Side-chain changes in a minibinder against a bacterial BolA family regulator

An acidic, glycine-rich loop is an awkward thing to bind, since it offers little to bury and its polar groups are already well served by water. At this site on a bacterial BolA family transcriptional regulator, such a loop lies beside strands carrying leucine, tyrosine and charged side chains, so a binder must suit polar and nonpolar surfaces at once. All structures and binding effects described here are computed, and none is measured.

Target sequence: MENAQLLQSLEAVAGELAVEIRQEDLEGSSGGLYRLHGHACILVDRNLSVSERVDLMARSLARLPLDGVFMPPTVRQLLENRATPPPEASDAERP

Starting binder, 69 residues: SLKEFRKNLSPKQKEYFDKAMKELGEDASMEEINALAEKFMDQSPEKDARQLAVSLLEMLNVLEEEANQ

A model of the two together, with the target as the first chain:
Amino acid sequence: MENAQLLQSLEAVAGELAVEIRQEDLEGSSGGLYRLHGHACILVDRNLSVSERVDLMARSLARLPLDGVFMPPTVRQLLENRATPPPEASDAERP
Amino acid sequence: SLKEFRKNLSPKQKEYFDKAMKELGEDASMEEINALAEKFMDQSPEKDARQLAVSLLEMLNVLEEEANQ
């Protein structure tokens, strides 16, 4: 799944959780998950690449209680990867 | 904690912080500090004010985590 498709899916999960997404010019910071006006808001630096936005959204949403939230399997895997880094699959390790 | 937070600010950020804290007072609640960060994020065109807002929000996240312990 492409990063752009992942981003769209992560934005949909944020909508399920009533999490606002704001793009701001945050020089020196990529953003994060914060509480604004009594609700959760993910602030996203305007200059982030698509892959950086995916990473930020995944890290942010992984911090929320996700029990009972419906999400695509690929999005679930992405959030699990951010919570627990996957082991690298490699043929380079030999006895 | 607010005094230690202020020490790490840039000179411009200190100016914004000090001006806002005059309005809130030293007894500002976490909710009032959150509203201040929201004001800087929503209404200020200047980068230093937005960076201060993010720093305030990050401090509030840390305090909330400590309260959950």
């Amino acid at each position: 799944m492409e990063n752009a498709q992942l981003l769209q899916s992560l934005e949909a999960v944020a909508g399920e959780l009533a999490v606002e997404i704001r793009q701001e010019d945050l020089e020196g910071s990529s953003g994060g998950l914060y509480r604004l006006h009594g609700h959760a808001c993910i602030l996203v630096d305007r200059n982030l690449s698509v892959s950086e936005r995916v990473d930020l959204m995944a890290r942010s949403l992984a911090r929320l209680p996700l029990d009972g939230v419906f999400m695509p399997p690929t999005v679930r895997q992405l959030l699990e990867n951010r919570a627990t880094p996957p082991p690298e699959a490699s043929d380079a390790e030999r006895p | 904690s607010l005094k230690e937070f202020r020490k790490n600010l840039s000179p411009k950020q200190k100016e914004y912080f000090d001006k806002a804290m005059k309005e809130l007072g030293e007894d500002a609640s976490m909710e009032e500090i959150n509203a201040l960060a929201e004001k800087f994020m929503d209404q200020s065109p200047e980068k230093d004010a937005r960076q201060l807002a993010v720093s305030l929000l990050e401090m509030l996240n840390v305090l909330e985590e400590e309260a959950n312990q």

The starting binder meets the target through helices 3 and 4. Mutations always refer to the binder, and target residues are marked as such. Each variant is built on and compared with the parent, the best design up to that point.

Variant 1 is Q13R+E46N+Q51N. Q13 and E46 have no lasting target contact, while Q51 rests against target E27 and hydrogen-bonds to its backbone. Predicted binding is much stronger, and this variant becomes the parent. R13 bonds to the same backbone and lies along target G28 and S29, N51 retains the glutamine's contacts, and N46 stays clear. A long cationic side chain plausibly suits the acidic loop, although no mutation is isolated.

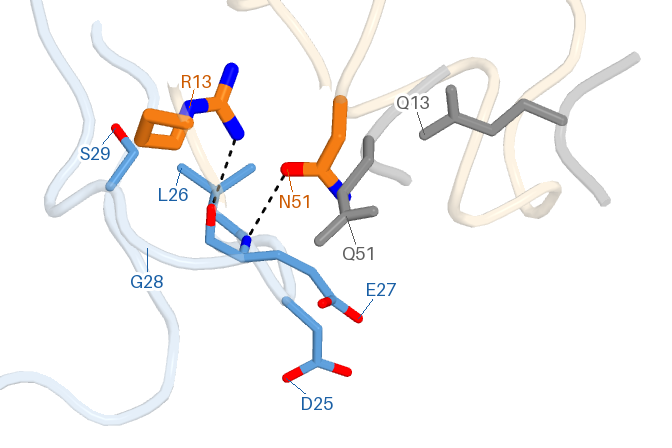
Q13R and Q51N beside target D25 to S29, with old side chains in gray, new ones in orange and target residues in blue. Throughout, dashed lines are the polar contacts of just the one model drawn; a bond that most other predictions lack is treated as absent in the text.

Variant 2 is N51Q+L57F+N61E. In the parent, N51 bonds to the backbone of target E27, L57 sits against target Y34 and L36, and N61 bonds to the backbone of target L33. By the model, the variant is far less likely to bind. Q51 bonds to the target D25 backbone instead, F57 keeps only target Y34, and E61 gives up the backbone bond. Binder R13 and K47 also lose links to target E27, so a looser hold on both loop and strand may be responsible.

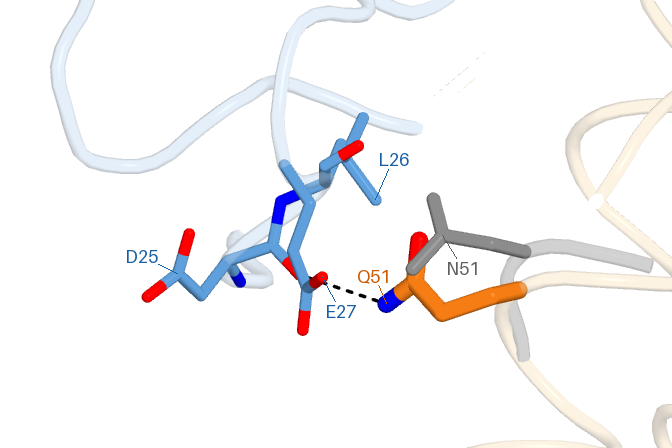
N51Q next to target D25, L26 and E27.

Variant 3, R13E+E38F, replaces the arginine on the target loop and a helix 3 glutamate that bonds to the backbone of target H37. The pair is predicted to be very harmful. The model cannot place the binder reliably, so new contacts are unknown. E13 would probably bring like charge toward target E27, and phenylalanine has no side-chain group to replace the glutamate's hydrogen bond.

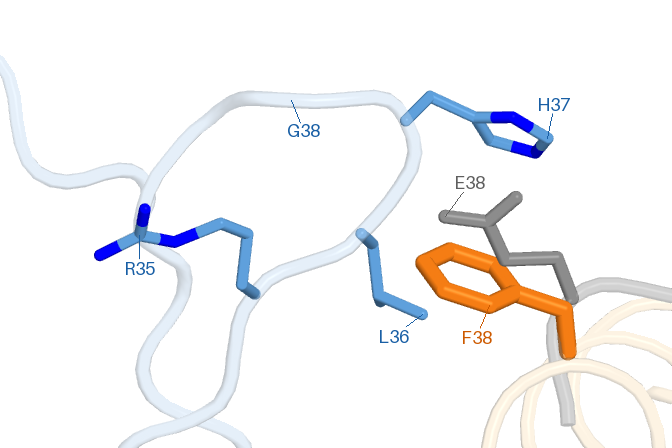
E38F overlaid on the parent's pose, near target R35, L36, H37 and G38.

In variant 4, R13H+M41T, the outgoing R13 spans target E27 to S29 and M41 leans on target L36. Predicted binding weakens sharply. H13 touches only target S29, T41 just grazes target R22 and L36, and binder N51 lets go of target E27. Both replacements appear to lack the necessary reach.

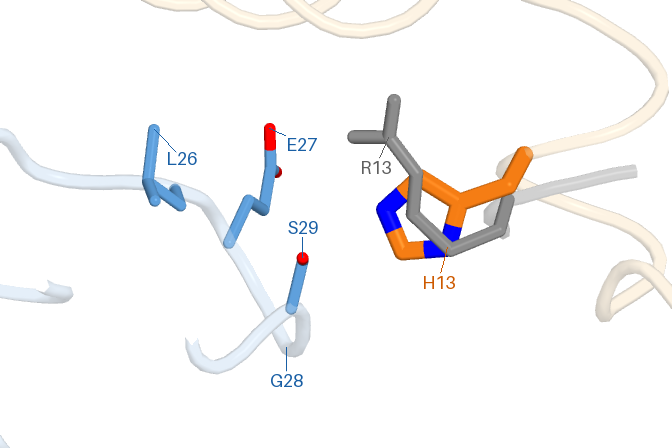
R13H alongside target L26, E27, G28 and S29.

Variant 5 is E38K+V54N+L57F. E38 bonds to target H37, V54 lightly brushes target L26, S29, Y34 and L43, and L57 meets target Y34 and L36. This combination is much less likely to bind, by the model, and its placement is uncertain. Charge reversal at 38, polarity in a largely nonpolar patch at 54 and a rigid ring at 57 could each contribute.

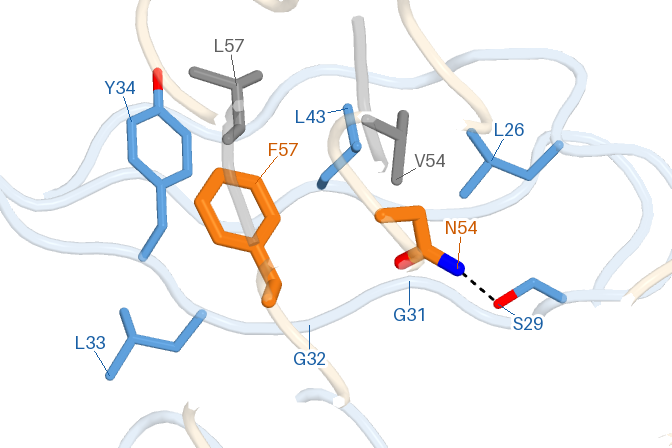
V54N and L57F with target L26, S29, Y34 and L43 among the surrounding residues.

Variant 6, E38F+E58Y, exchanges the glutamates that hydrogen-bond to target H37 and Y34, respectively. The predicted harm is large. No dependable binding arrangement emerges, perhaps because bulky rings substitute poorly for carboxylates that accept hydrogen bonds.

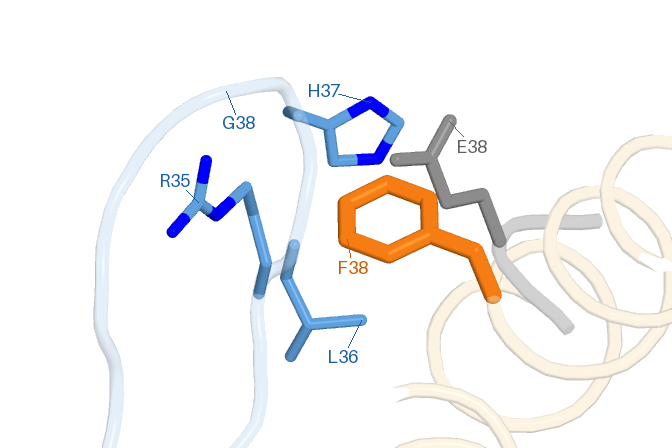
E38F superimposed on the parent's pose, beside target R35 to G38.

Variant 7 is R13N+E65K. R13 holds the backbone of target E27, whereas E65 has no persistent target contact in this parent. Binding is predicted to be much weaker. N13 bonds to the backbone of target G28, K65 remains unengaged, and binder N61 loses its bond to target L33. The result suggests that a short, neutral amide cannot stand in for arginine, though an effect of K65 is not excluded.

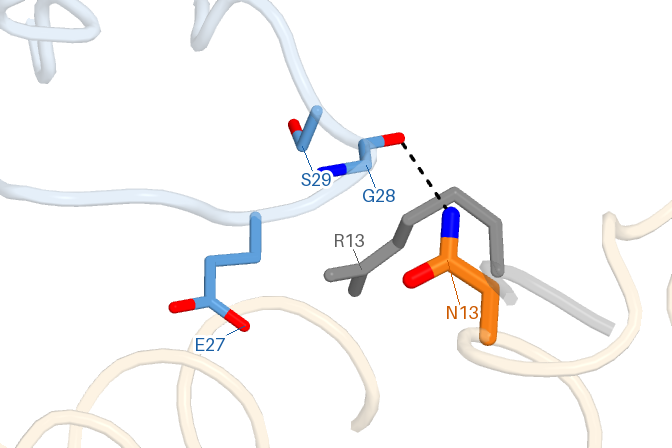
R13N beside target E27, G28 and S29.

Variant 8, N34D+V54K, alters residues with only glancing contacts, N34 with target R35 and V54 with the patch around target L26. The model makes binding far less likely. D34 bonds to target H37, and K54 bonds to target S29 and Y34 while lying against target L26 and L43. However, binder E38 loses its bond to the target H37 backbone, and binder D42 also loses its bond to that histidine. These losses, or the cost of placing a charge among leucines, may outweigh the gains.

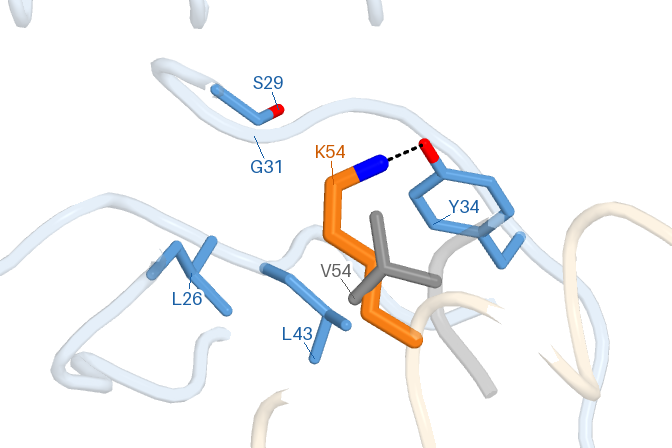
V54K among target L26, S29, G31, Y34 and L43.

Variant 9 is M41E+R50V+E58L. M41 contacts target L36, R50 lies against target E24 and L26 and bonds to the target D25 backbone, and E58 bonds to target Y34. Together the mutations are predicted to be very harmful, and the binder's position is unresolved. A likely reason is mismatched chemistry, with an acid facing leucine and hydrocarbon replacing hydrogen-bonding groups.

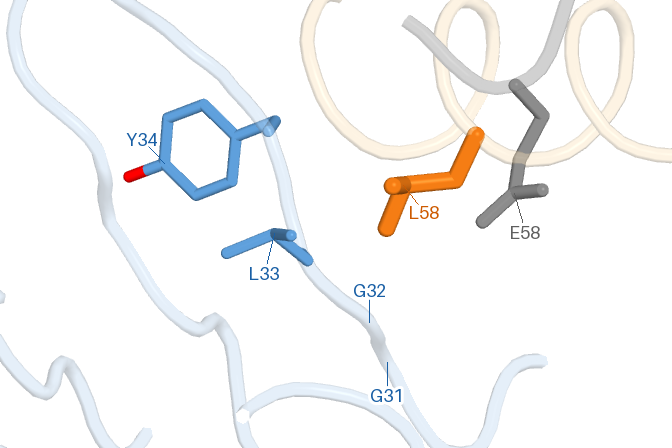
E58L near target G31, G32, L33 and Y34.

Variant 10, E38W+K47R, changes the partner of target H37 and a lysine that forms a salt bridge with target E27. Predicted binding is far weaker. R47 preserves the bridge, and W38 spreads across target R22, R35, L36, C41 and L43. The binder shifts, and its R13 loses target E27 and G28. The large indole may gain its surface at the expense of the hold on the loop.

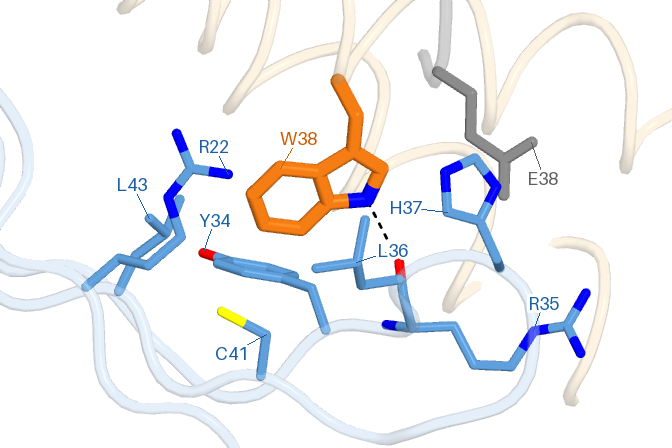
E38W with target R22, R35, L36, H37, C41 and L43 among its neighbors.

Variant 11 is K47P+N51D. Both original residues engage target E27, K47 through its charge and N51 through a backbone hydrogen bond. By the model, this variant is much less likely to bind. P47 scarcely reaches target E27, and D51 keeps the backbone bond but sets a negative charge near that glutamate. Binder K12 and R13 lose contacts with it too, consistent with attraction giving way to repulsion.

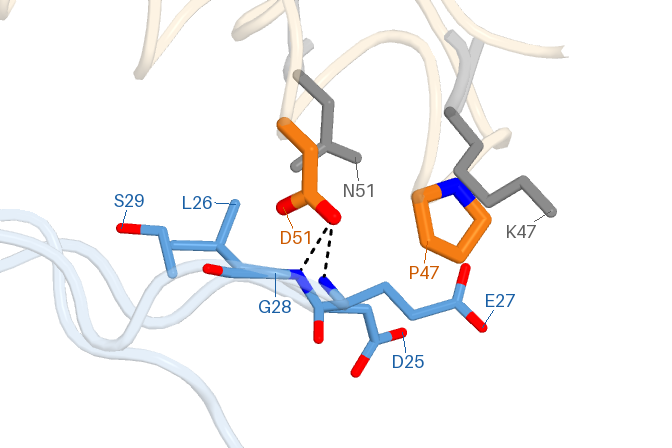
K47P and N51D along target D25 to S29.

Variant 12, E38D+E58R, returns to the glutamates bonded to target H37 and Y34. The change is predicted to be strongly harmful. D38 and R58 each keep the corresponding hydrogen bond, so local contacts do not explain the result. Farther away, binder K12 and R13 lose contacts with target E27, which may reflect an altered fit.

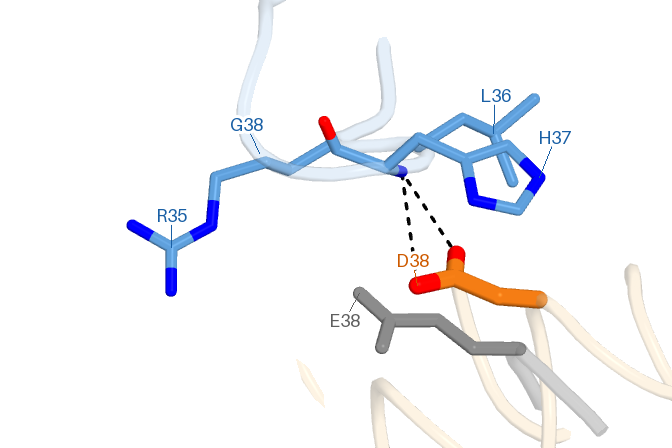
E38D near target R35, L36, H37 and G38.

Variant 13 is N34Q+S44K. N34 only skims target R35, and S44 does the same with target E24. Predicted binding is stronger, and both mutations pass into the new parent. Q34 bonds to the backbone of target R35, while K44 has no stable contact. Binder M41 gains target L43, and binder R50 trades its contacts with target D25 and L26 for a salt bridge with target E24. Glutamine's extra methylene may supply useful reach, though the lysine's charge could also help.

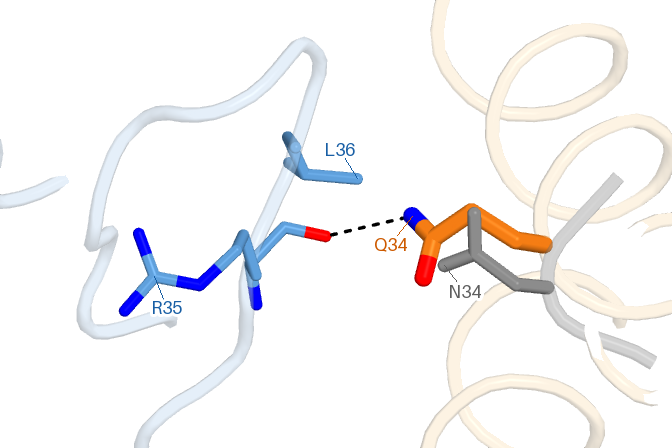
N34Q beside target R35 and L36.

Variant 14 is S10T+K47A. S10 is in faint contact with target G28, and K47 lies against target D25 and E27, forming a salt bridge with the latter. The variant is less likely to bind, according to the model. Neither T10 nor A47 holds a target contact, and binder Y16 and N51 lose hydrogen bonds to the loop. The missing salt bridge is a plausible cause, but it is not tested alone.

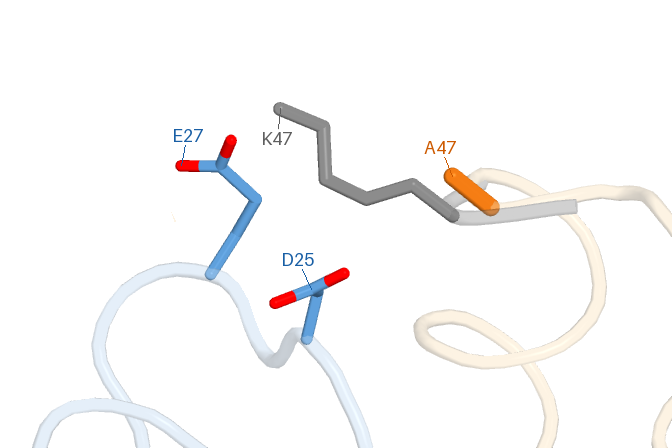
K47A opposite target D25 and E27.

Variant 15, F40Y+D48E, changes residues that have no sustained contact with the target. The pair is predicted to be helpful, and the variant becomes the parent. Y40 and E48 also stay off the interface, so contacts offer no explanation. An effect within the binder is possible, such as glutamate's greater preference for a helix.

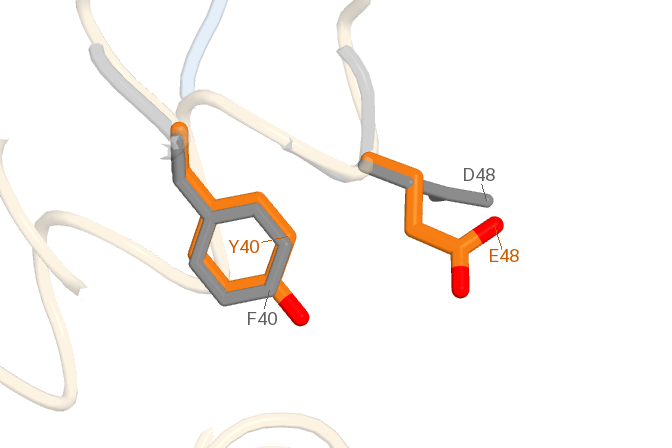
F40Y and D48E, with no target residue close enough to be drawn.

Variant 16 is F5Y+L57R. F5 lies away from the target, and L57 rests against target Y34 and L36. Predicted binding drops steeply. Y5 makes no lasting contact. R57 bonds to the backbone of target L33 but loses target L36 and approaches the like charge of target R63, while binder E58 releases target Y34. This patch seems better suited to a nonpolar side chain than to a cation.

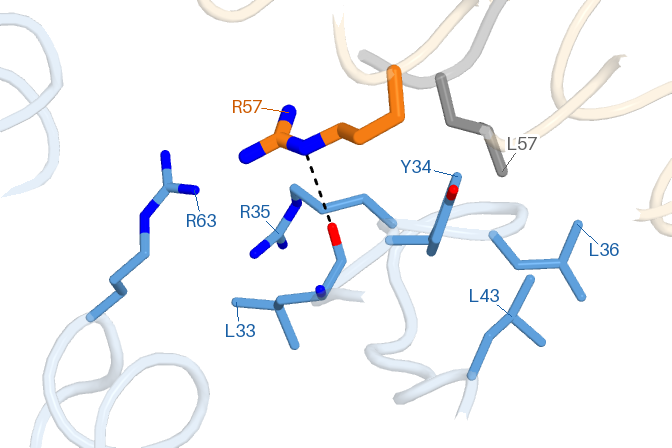
L57R near target L33, Y34, R35, L36, L43 and R63.

The best design is variant 15, which carries Q13R+N34Q+F40Y+S44K+E46N+D48E+Q51N. Its predicted binding is much stronger than that of the starting binder, and its interface is modelled with confidence.

Final sequence: SLKEFRKNLSPKRKEYFDKAMKELGEDASMEEIQALAEKYMDQKPNKEARNLAVSLLEMLNVLEEEANQ

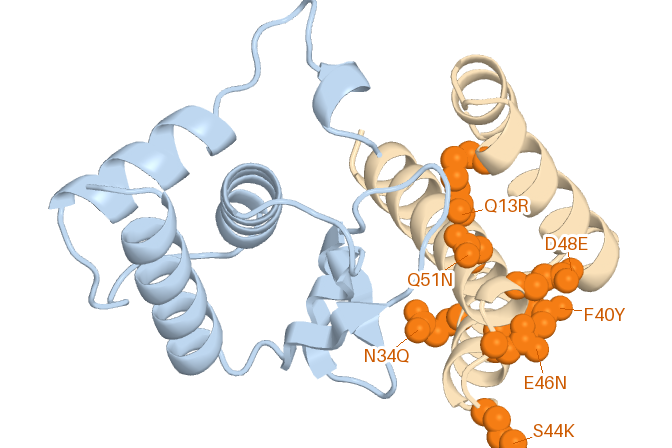
The final complex, with the target in pale blue, the binder in pale orange and side chains that differ from the start as orange spheres.

Because every variant combines mutations, preferences at single positions remain inferences. At the target's acidic stretch, the predictions favor cations and hydrogen-bond donors. Binder K12 and K47 pair with target E27, binder R50 pairs with target E24, and binder R13, Y16 and the neutral N51 hydrogen-bond to the loop. On the strands they favor moderately sized nonpolar side chains, with binder M41, V54 and L57 covering target L26, Y34, L36 and L43. Around that patch, they favor binder Q34 at the target R35 backbone, binder E38 and D42 at target H37, and binder E58 at target Y34.

The predictions disfavor acids near target E27, shorter side chains at binder positions 13 and 47, aromatic rings at 38, 57 and 58, and polar or charged groups at 41, 54 and 57. They also disfavor changes that add local contacts while loosening the hold on the acidic loop or on target H37.